# Editing a minibinder against a DUF982 protein

The target was a DUF982 domain-containing protein from the Rhizobium/Agrobacterium group.

Target sequence: MHPNEICNPTEIQWQPVIVKLRGGGERTICGPLQGFEILSLHMVSPNSNICANAARCCRLALERKIPPEQARQAFIAATMDQELRAN

Starting binder sequence: FEKQFREAKKLYKAKKYIKSLGALMDLRMGLADAKDAMMEEAKGSKKAERRIRKEYKKNMDRAKKFFRKVSKLLRAQAAARAASGEPPEALNN

Computed backbone of the complex, before any changes:
Amino acid sequence: MHPNEICNPTEIQWQPVIVKLRGGGERTICGPLQGFEILSLHMVSPNSNICANAARCCRLALERKIPPEQARQAFIAATMDQELRAN
Amino acid sequence: FEKQFREAKKLYKAKKYIKSLGALMDLRMGLADAKDAMMEEAKGSKKAERRIRKEYKKNMDRAKKFFRKVSKLLRAQAAARAASGEPPEALNN
């Protein structure tokens, strides 16, 4: 998949996180935009507290209001919390 | 749903793509909350549950489609700014 195959140097980046999609293989997530996309498009329960917090942190990192590392930690917690859908 | 979706479109038209994506995520979380509440109320009625899930999927698919559109534009904007030597600060807050 184009967005996750190569870390885009023009985007805000964090140390890559590998997530597995049910039936869709693996995705390498290189930054808060890609993380925000995962949280918005592939989460089973987007309204869980962990998912909501991760989405908020990713949005804040995109706005330069918090360090990307903080958003990365929240993203990892959310992806460990629930199984991800391919679509 | 329509009011919130219209708000996300206004942000998109103003080129505030990060804010538009945020509004879409808030919308999607609200859709999930409403679905959960309606499913709990309709517990035991398969007809009501099916209707609620169908409406939820319809609204979620519409929001996801727009989300992908705005996300692609945000990436293009960031790439254009990097090519011009601009710092990658708040792209379109």

All structures and binding outcomes below were computed, and none was measured.

## Round 1: Asp33Asn/Arg75Phe

The predicted effect of Asp33Asn/Arg75Phe was weaker binding than the starting design, which remained the running best. Binder Asp33, on helix 2, had hydrogen-bonded to target Asn47, while binder Arg75, on helix 3, had formed salt bridges with target Glu11 and Glu37. The variant could not be placed reliably. Phenylalanine cannot pair with those acids, a plausible cost, but the two edits were not separated.

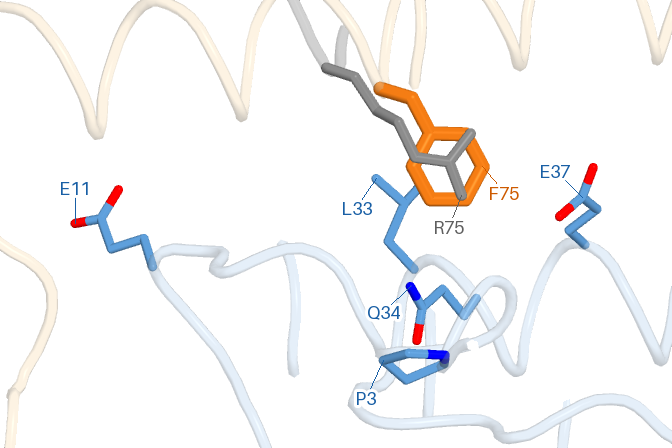
Arg75Phe, with the old side chain in gray, the new one in orange, and target residues including Glu11, Leu33 and Glu37 in blue. Dashes in these pictures mark polar contacts in a single prediction; the discussion ignores those that don't recur across predictions.

## Round 2: Met25Phe/Phe67Leu

Predicted binding with Met25Phe/Phe67Leu improved, making this the running best. Binder Phe25 kept methionine's contacts with target Phe36, Leu39, Ser40 and Ala55 and added Cys51 and Ala52. Binder Leu67 stayed against target Ser40 and Leu41 but gave up Phe36 and Glu37, and binder Ile18 gained target Arg59. The ring at 25 may have filled this largely nonpolar patch better, although either edit could have contributed.

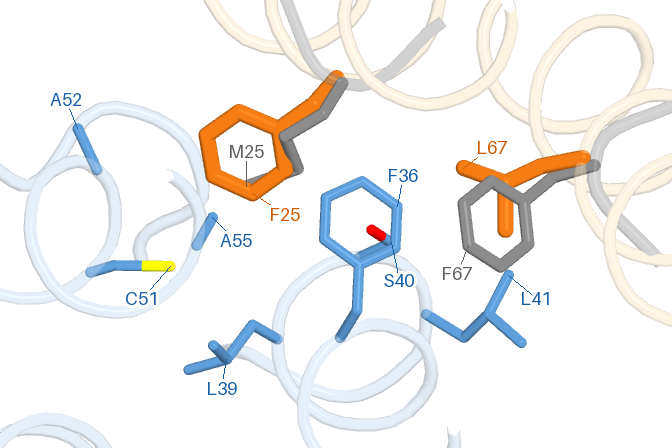
Met25Phe/Phe67Leu with target Phe36, Leu39, Ser40, Leu41, Cys51, Ala52 and Ala55.

## Round 3: Leu21Lys/Leu91Ile

Introduced into the binder, Leu21Lys/Leu91Ile gave a far lower predicted affinity and was discarded. Binder Leu21 had rested against target Phe36, whereas binder Leu91, in a loop, had only grazed target Arg64. No dependable arrangement emerged for the variant. Placing a charge at a hydrophobic contact seemed more likely to be harmful than the conservative loop edit, though neither was tested alone.

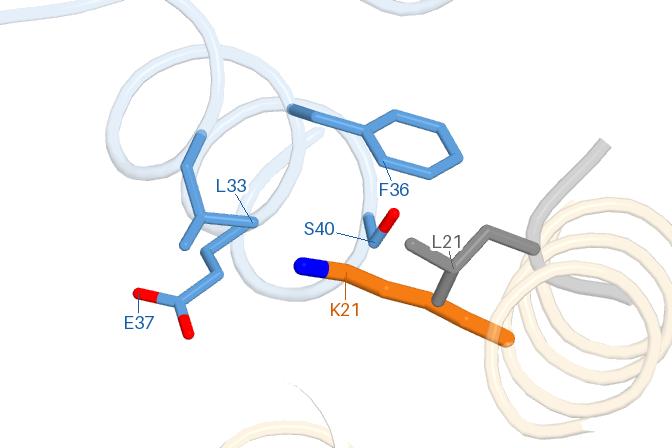
Leu21Lys with target Leu33, Phe36, Glu37 and Ser40.

## Round 4: Ile18Phe/Ser71Arg

The expected effect of Ile18Phe/Ser71Arg was much weaker binding, so the running best stood. Binder Ile18 had lain against target Arg59, Leu62 and Glu63, and binder Ser71 had hydrogen-bonded to target Glu37. The new complex was too uncertain to assign contacts. Arginine could in principle pair with that glutamate, but both replacements were bulkier, and crowding at either site was a possible explanation.

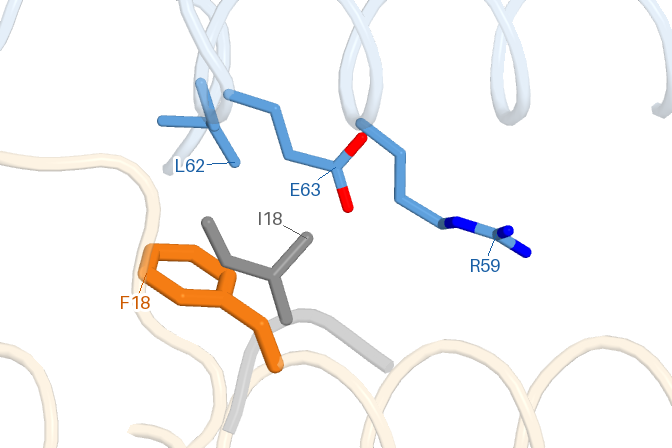
Ile18Phe with target Arg59, Leu62 and Glu63.

## Round 5: Ile18Met/Leu74Ile

Modelled binding with Ile18Met/Leu74Ile worsened, and the pair was dropped. Binder Met18 retained target Leu62 but lost Arg59 and Glu63, while binder Ile74 touched target Leu33 as leucine had. The lost contacts suggested that branched isoleucine fitted position 18 better than flexible methionine, without ruling out a cost at 74.

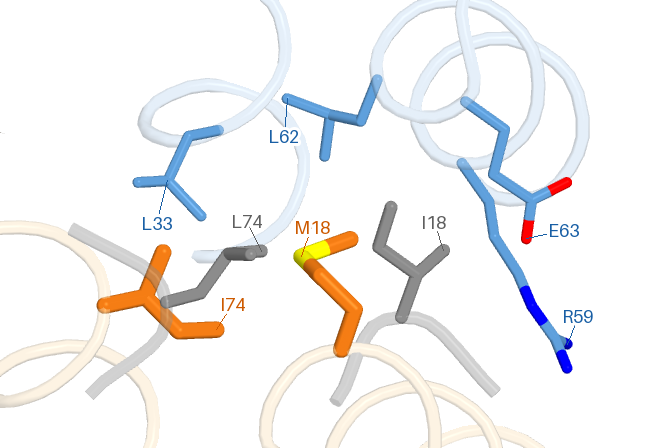
Ile18Met/Leu74Ile with target Leu33, Arg59, Leu62 and Glu63.

## Round 6: Phe25Trp/Asp36His

Introducing Phe25Trp/Asp36His left the computed affinity about the same, and the running best was retained. Binder Trp25 covered phenylalanine's patch except for target Ser40, and binder His36 lost aspartate's hydrogen bond to target Asn47. Binder Ala32 also lost its contact with that asparagine, and Asp33 its hydrogen bond. Meanwhile, binder Met29 moved from target Ala52 to Pro46, and binder Lys19 gained a salt bridge with target Glu63. Gains and losses may have cancelled.

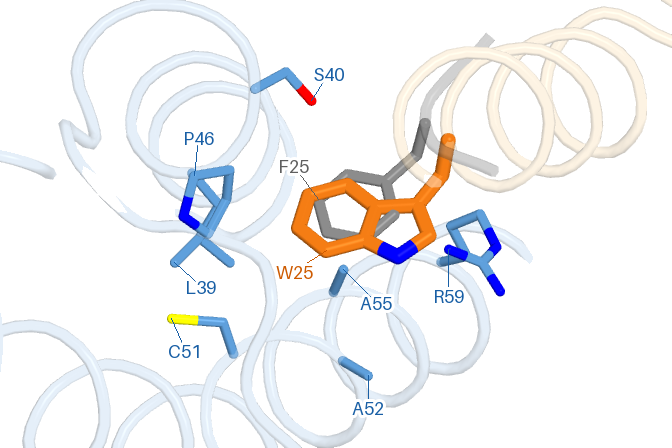
Phe25Trp with target residues including Leu39, Ser40, Cys51, Ala52 and Ala55.

## Round 7: Tyr12Glu/Arg28Ile

Tyr12Glu/Arg28Ile was predicted to strengthen binding, and both edits were carried forward. Binder Arg28 had hydrogen-bonded to the backbone of target Ser40; isoleucine instead sat against target Pro46. Binder position 12, on helix 1, had no lasting target contact before or after. Binder Asp33 gained packing against target Asn47, while binder Met29 lost target Ala52. A nonpolar partner for the proline ring was a plausible benefit, but its share could not be isolated.

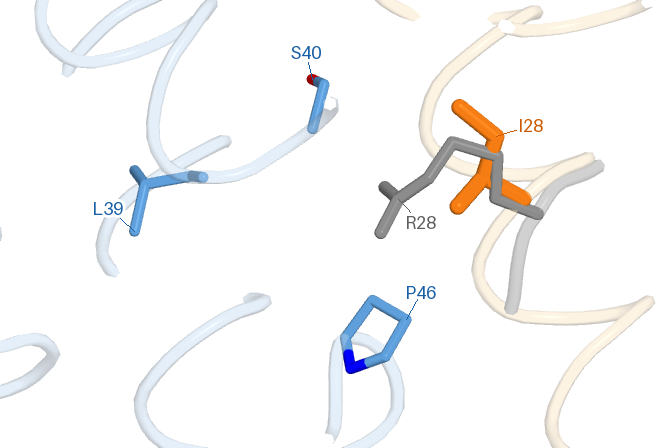
Arg28Ile with target Leu39, Ser40 and Pro46.

## Round 8: Phe25Leu

Predicted binding with Phe25Leu held roughly level, and the running best kept phenylalanine. Binder Leu25 retained target Phe36 and Ala55 but no longer reached Leu39, Ser40, Cys51 or Ala52. Binder Ile18 and Asp33 also lost packing against target Arg59 and Asn47, respectively. Binder Met29 regained target Ala52, perhaps compensating in part, though the contacts did not fully explain the tolerance.

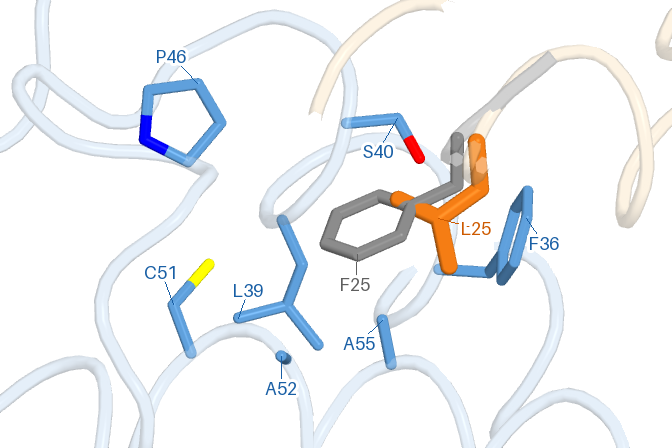
Phe25Leu with target residues including Phe36, Leu39, Ala52 and Ala55.

## Round 9: Lys10Arg/Ala14Glu

Introduced into the binder, Lys10Arg/Ala14Glu gave a higher modelled affinity and produced the next running best. Neither helix 1 position engaged the target consistently in either form. Elsewhere, binder Phe25 gained target Pro46, and binder Glu89 settled against target Arg64. Any benefit was presumably indirect, perhaps through pairing of the new arginine and glutamate about a helical turn apart.

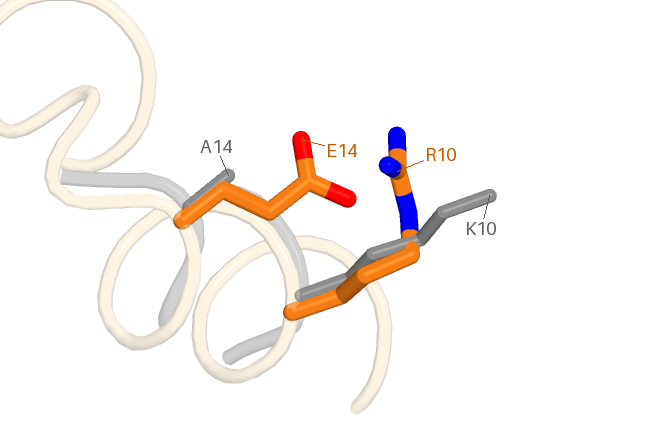
Lys10Arg/Ala14Glu, with no target residue near enough to be drawn.

## Round 10: Phe25Leu/Asn92Ser

The computed effect of Phe25Leu/Asn92Ser was weaker binding, and neither edit was kept. Binder Leu25 again reached only target Phe36 and Ala55, with binder Met29 picking up target Ala52. Binder loop position 92 had no persistent target contact with either residue. Because Phe25Leu alone had been about neutral in round 8, the decline could have reflected Asn92Ser or the changed background, in which leucine also forfeited target Pro46.

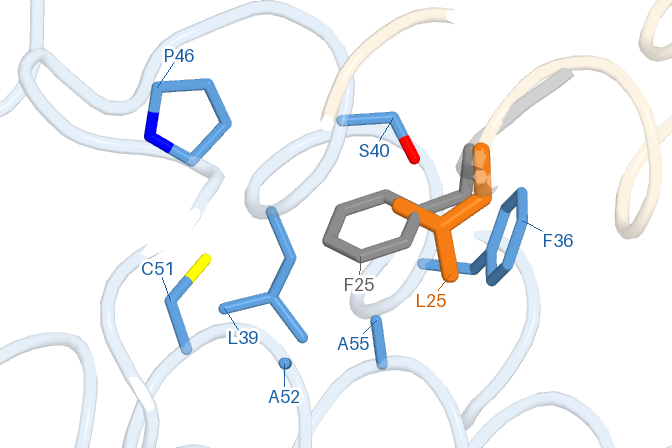
Phe25Leu with target residues including Phe36, Ser40, Pro46 and Ala55.

## Round 11: Glu89Gln

Binding with Glu89Gln was predicted to worsen, so glutamate stayed. In the binder's terminal loop, Glu89 had leaned on target Arg64 and formed a salt bridge with it, whereas Gln89 made only glancing contact. Binder Phe25 also traded target Pro46 for Leu39. Since glutamine is similar in size but neutral, the missing charge was the likeliest cause.

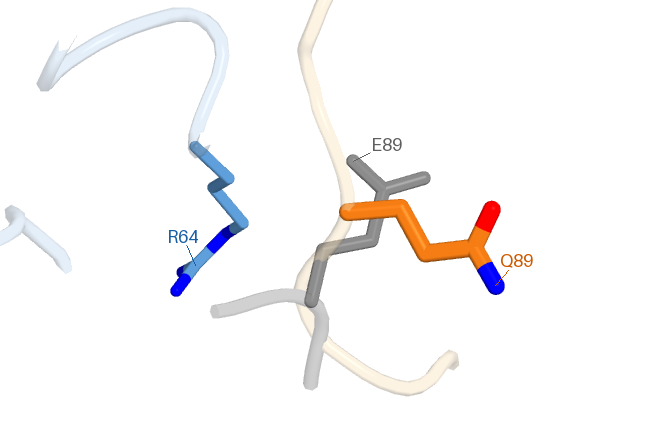
Glu89Gln with target Arg64.

## Round 12: Ala32Gln

Placed in the binder, Ala32Gln lowered the expected affinity and was set aside. Alanine had nestled against target Pro46 and Asn47, but glutamine merely brushed the proline. Binder Asp36 lost its hydrogen bond to target Asn47, binder Phe25 exchanged target Pro46 for Leu39, and binder Glu89 lost packing against target Arg64. Binder Lys64 also neared the like-charged target Arg85. The longer side chain may have prevented a close fit against the target loop.

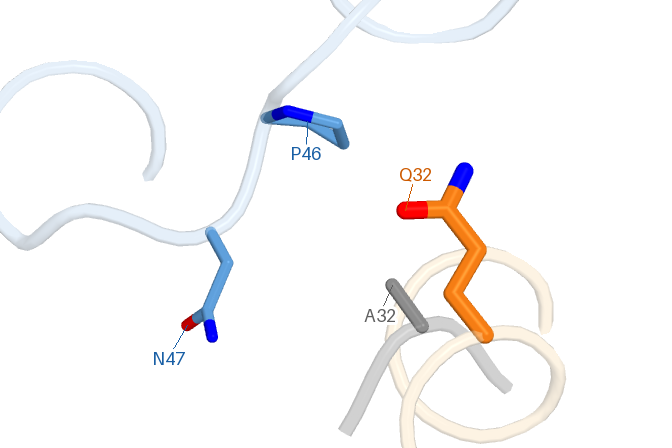
Ala32Gln with target Pro46 and Asn47.

## Round 13: Lys64Ile

The modelled effect of Lys64Ile was weaker binding, leaving the running best unchanged. On binder helix 3, isoleucine still touched target Leu41 but could not reproduce lysine's hydrogen bond to its backbone. The binder shifted: its Phe25 and Ile28 lost target Pro46, and its Met29 lost target Asn47, although Phe25 gained target Leu39. The hydrogen bond may therefore have helped orient the whole binder.

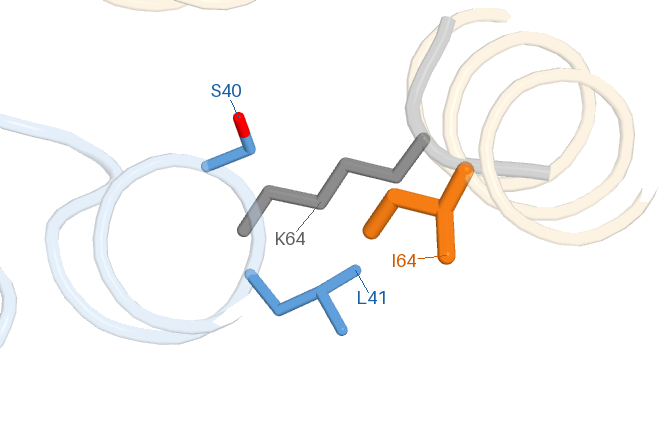
Lys64Ile with target Ser40 and Leu41.

## Round 14: Ala32Arg

Computed binding with Ala32Arg worsened, and alanine was retained. Binder Arg32 touched target Pro46 and added a hydrogen bond to the backbone of target Val44, but lost Asn47. Binder Phe25 and Ile28 parted from target Pro46, with Phe25 gaining target Leu39, and binder Met29 parted from target Asn47. As with glutamine, extra bulk seemed to disturb neighboring contacts, here outweighing a new hydrogen bond.

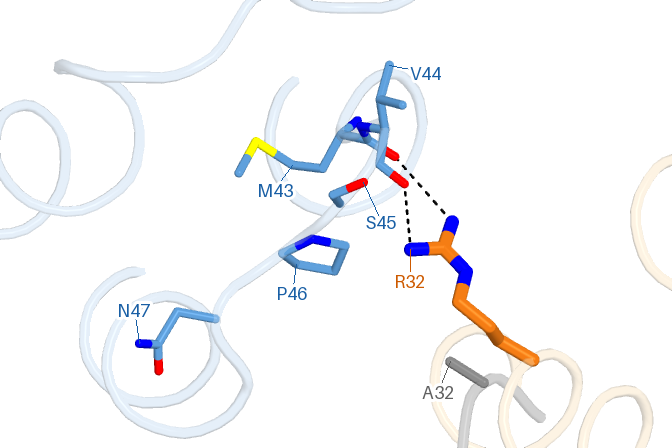
Ala32Arg with target Met43, Val44, Ser45, Pro46 and Asn47.

## Round 15: Phe66Met

Introduced into the binder, Phe66Met raised the predicted affinity and joined the running best. Neither side chain at this helix 3 position made sustained contact with the target. Binder Phe25 lost target Pro46, and binder Lys64 approached the like-charged target Arg85, so the contacts did not explain the gain. Altered packing within the binder was one possibility.

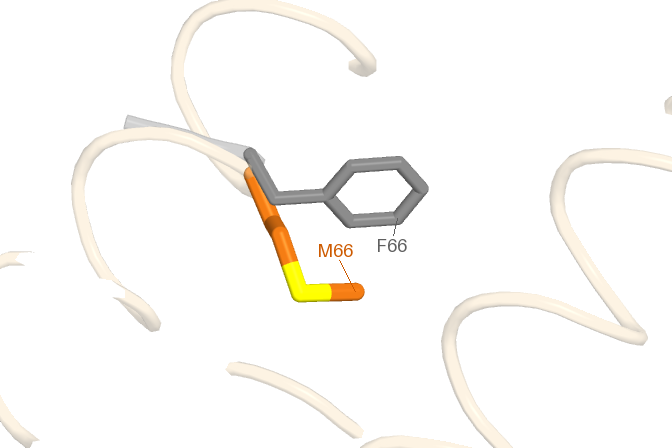
Phe66Met, with no target residue close enough to appear.

## Round 16: Phe25Ile/Asp33Thr

The predicted effect of Phe25Ile/Asp33Thr was weaker binding, and the pair was not adopted. Binder Ile25 kept target Phe36 and Ser40 but lost Cys51, Ala52 and Ala55, while binder Thr33 preserved the hydrogen bond to target Asn47. Reduced coverage alone was an incomplete explanation, since leucine had once been tolerated at 25. Losing target Ala55, which leucine had kept, may have mattered, as may adding two beta-branched residues to a helix.

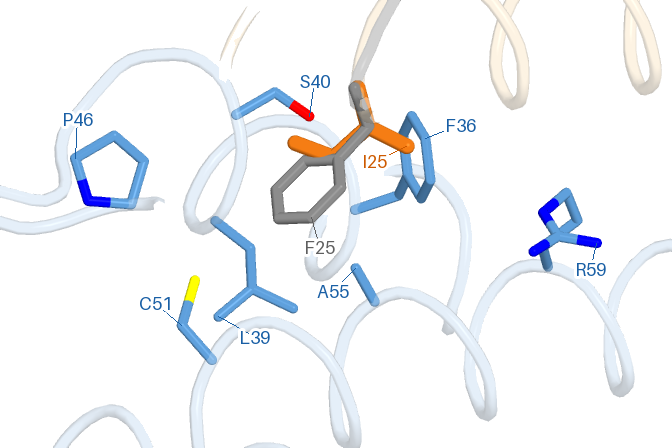
Phe25Ile with target residues including Phe36, Ser40, Cys51 and Ala55.

## The overall best design

The best design came from round 15 and carried Lys10Arg/Tyr12Glu/Ala14Glu/Met25Phe/Arg28Ile/Phe66Met/Phe67Leu. Its predicted binding was far better than that of the start, and its interface was modelled with confidence.

Final binder sequence: FEKQFREAKRLEKEKKYIKSLGALFDLIMGLADAKDAMMEEAKGSKKAERRIRKEYKKNMDRAKKMLRKVSKLLRAQAAARAASGEPPEALNN

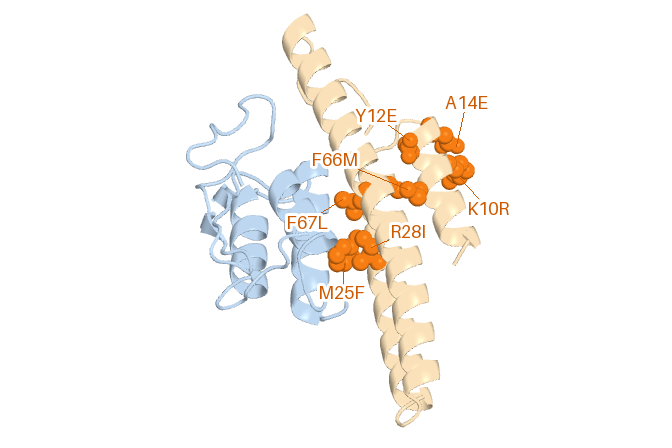
The whole final complex, with the target in pale blue, the binder in pale orange, and side chains that differ from the start as orange spheres.

## What this target wants from a binder

The predictions favored a nonpolar face on binder helix 2: Ile18 against target Arg59, Leu62 and Glu63, Leu21 against target Phe36, and Phe25 spanning target Phe36, Ser40, Cys51, Ala52 and Ala55. Tryptophan and leucine at 25 each appeared in a roughly neutral variant, without an advantage. At the target's Pro46 and Asn47 loop, the favored binder arrangement was hydrophobic Ile28 and Met29, a small Ala32, and hydrogen bonds from Asp33 and Asp36.

On binder helix 3, the models favored keeping Lys64 bonded to the backbone of target Leu41, a small polar Ser71 at target Glu37, and a positive Arg75 at target Glu11 and Glu37. Binder Leu67 and Leu74 supplied nonpolar contact. An acid at binder position 89 was preferred when tested, although its pairing with target Arg64 was not among the final contacts. Edits away from the interface also improved predicted binding.

Single edits argued against large side chains at binder position 32, removing the hydrogen-bond donor at 64, and neutralizing 89. Paired edits argued less specifically against lysine at 21, phenylalanine or methionine at 18, isoleucine at 25, arginine at 71 and phenylalanine at 75.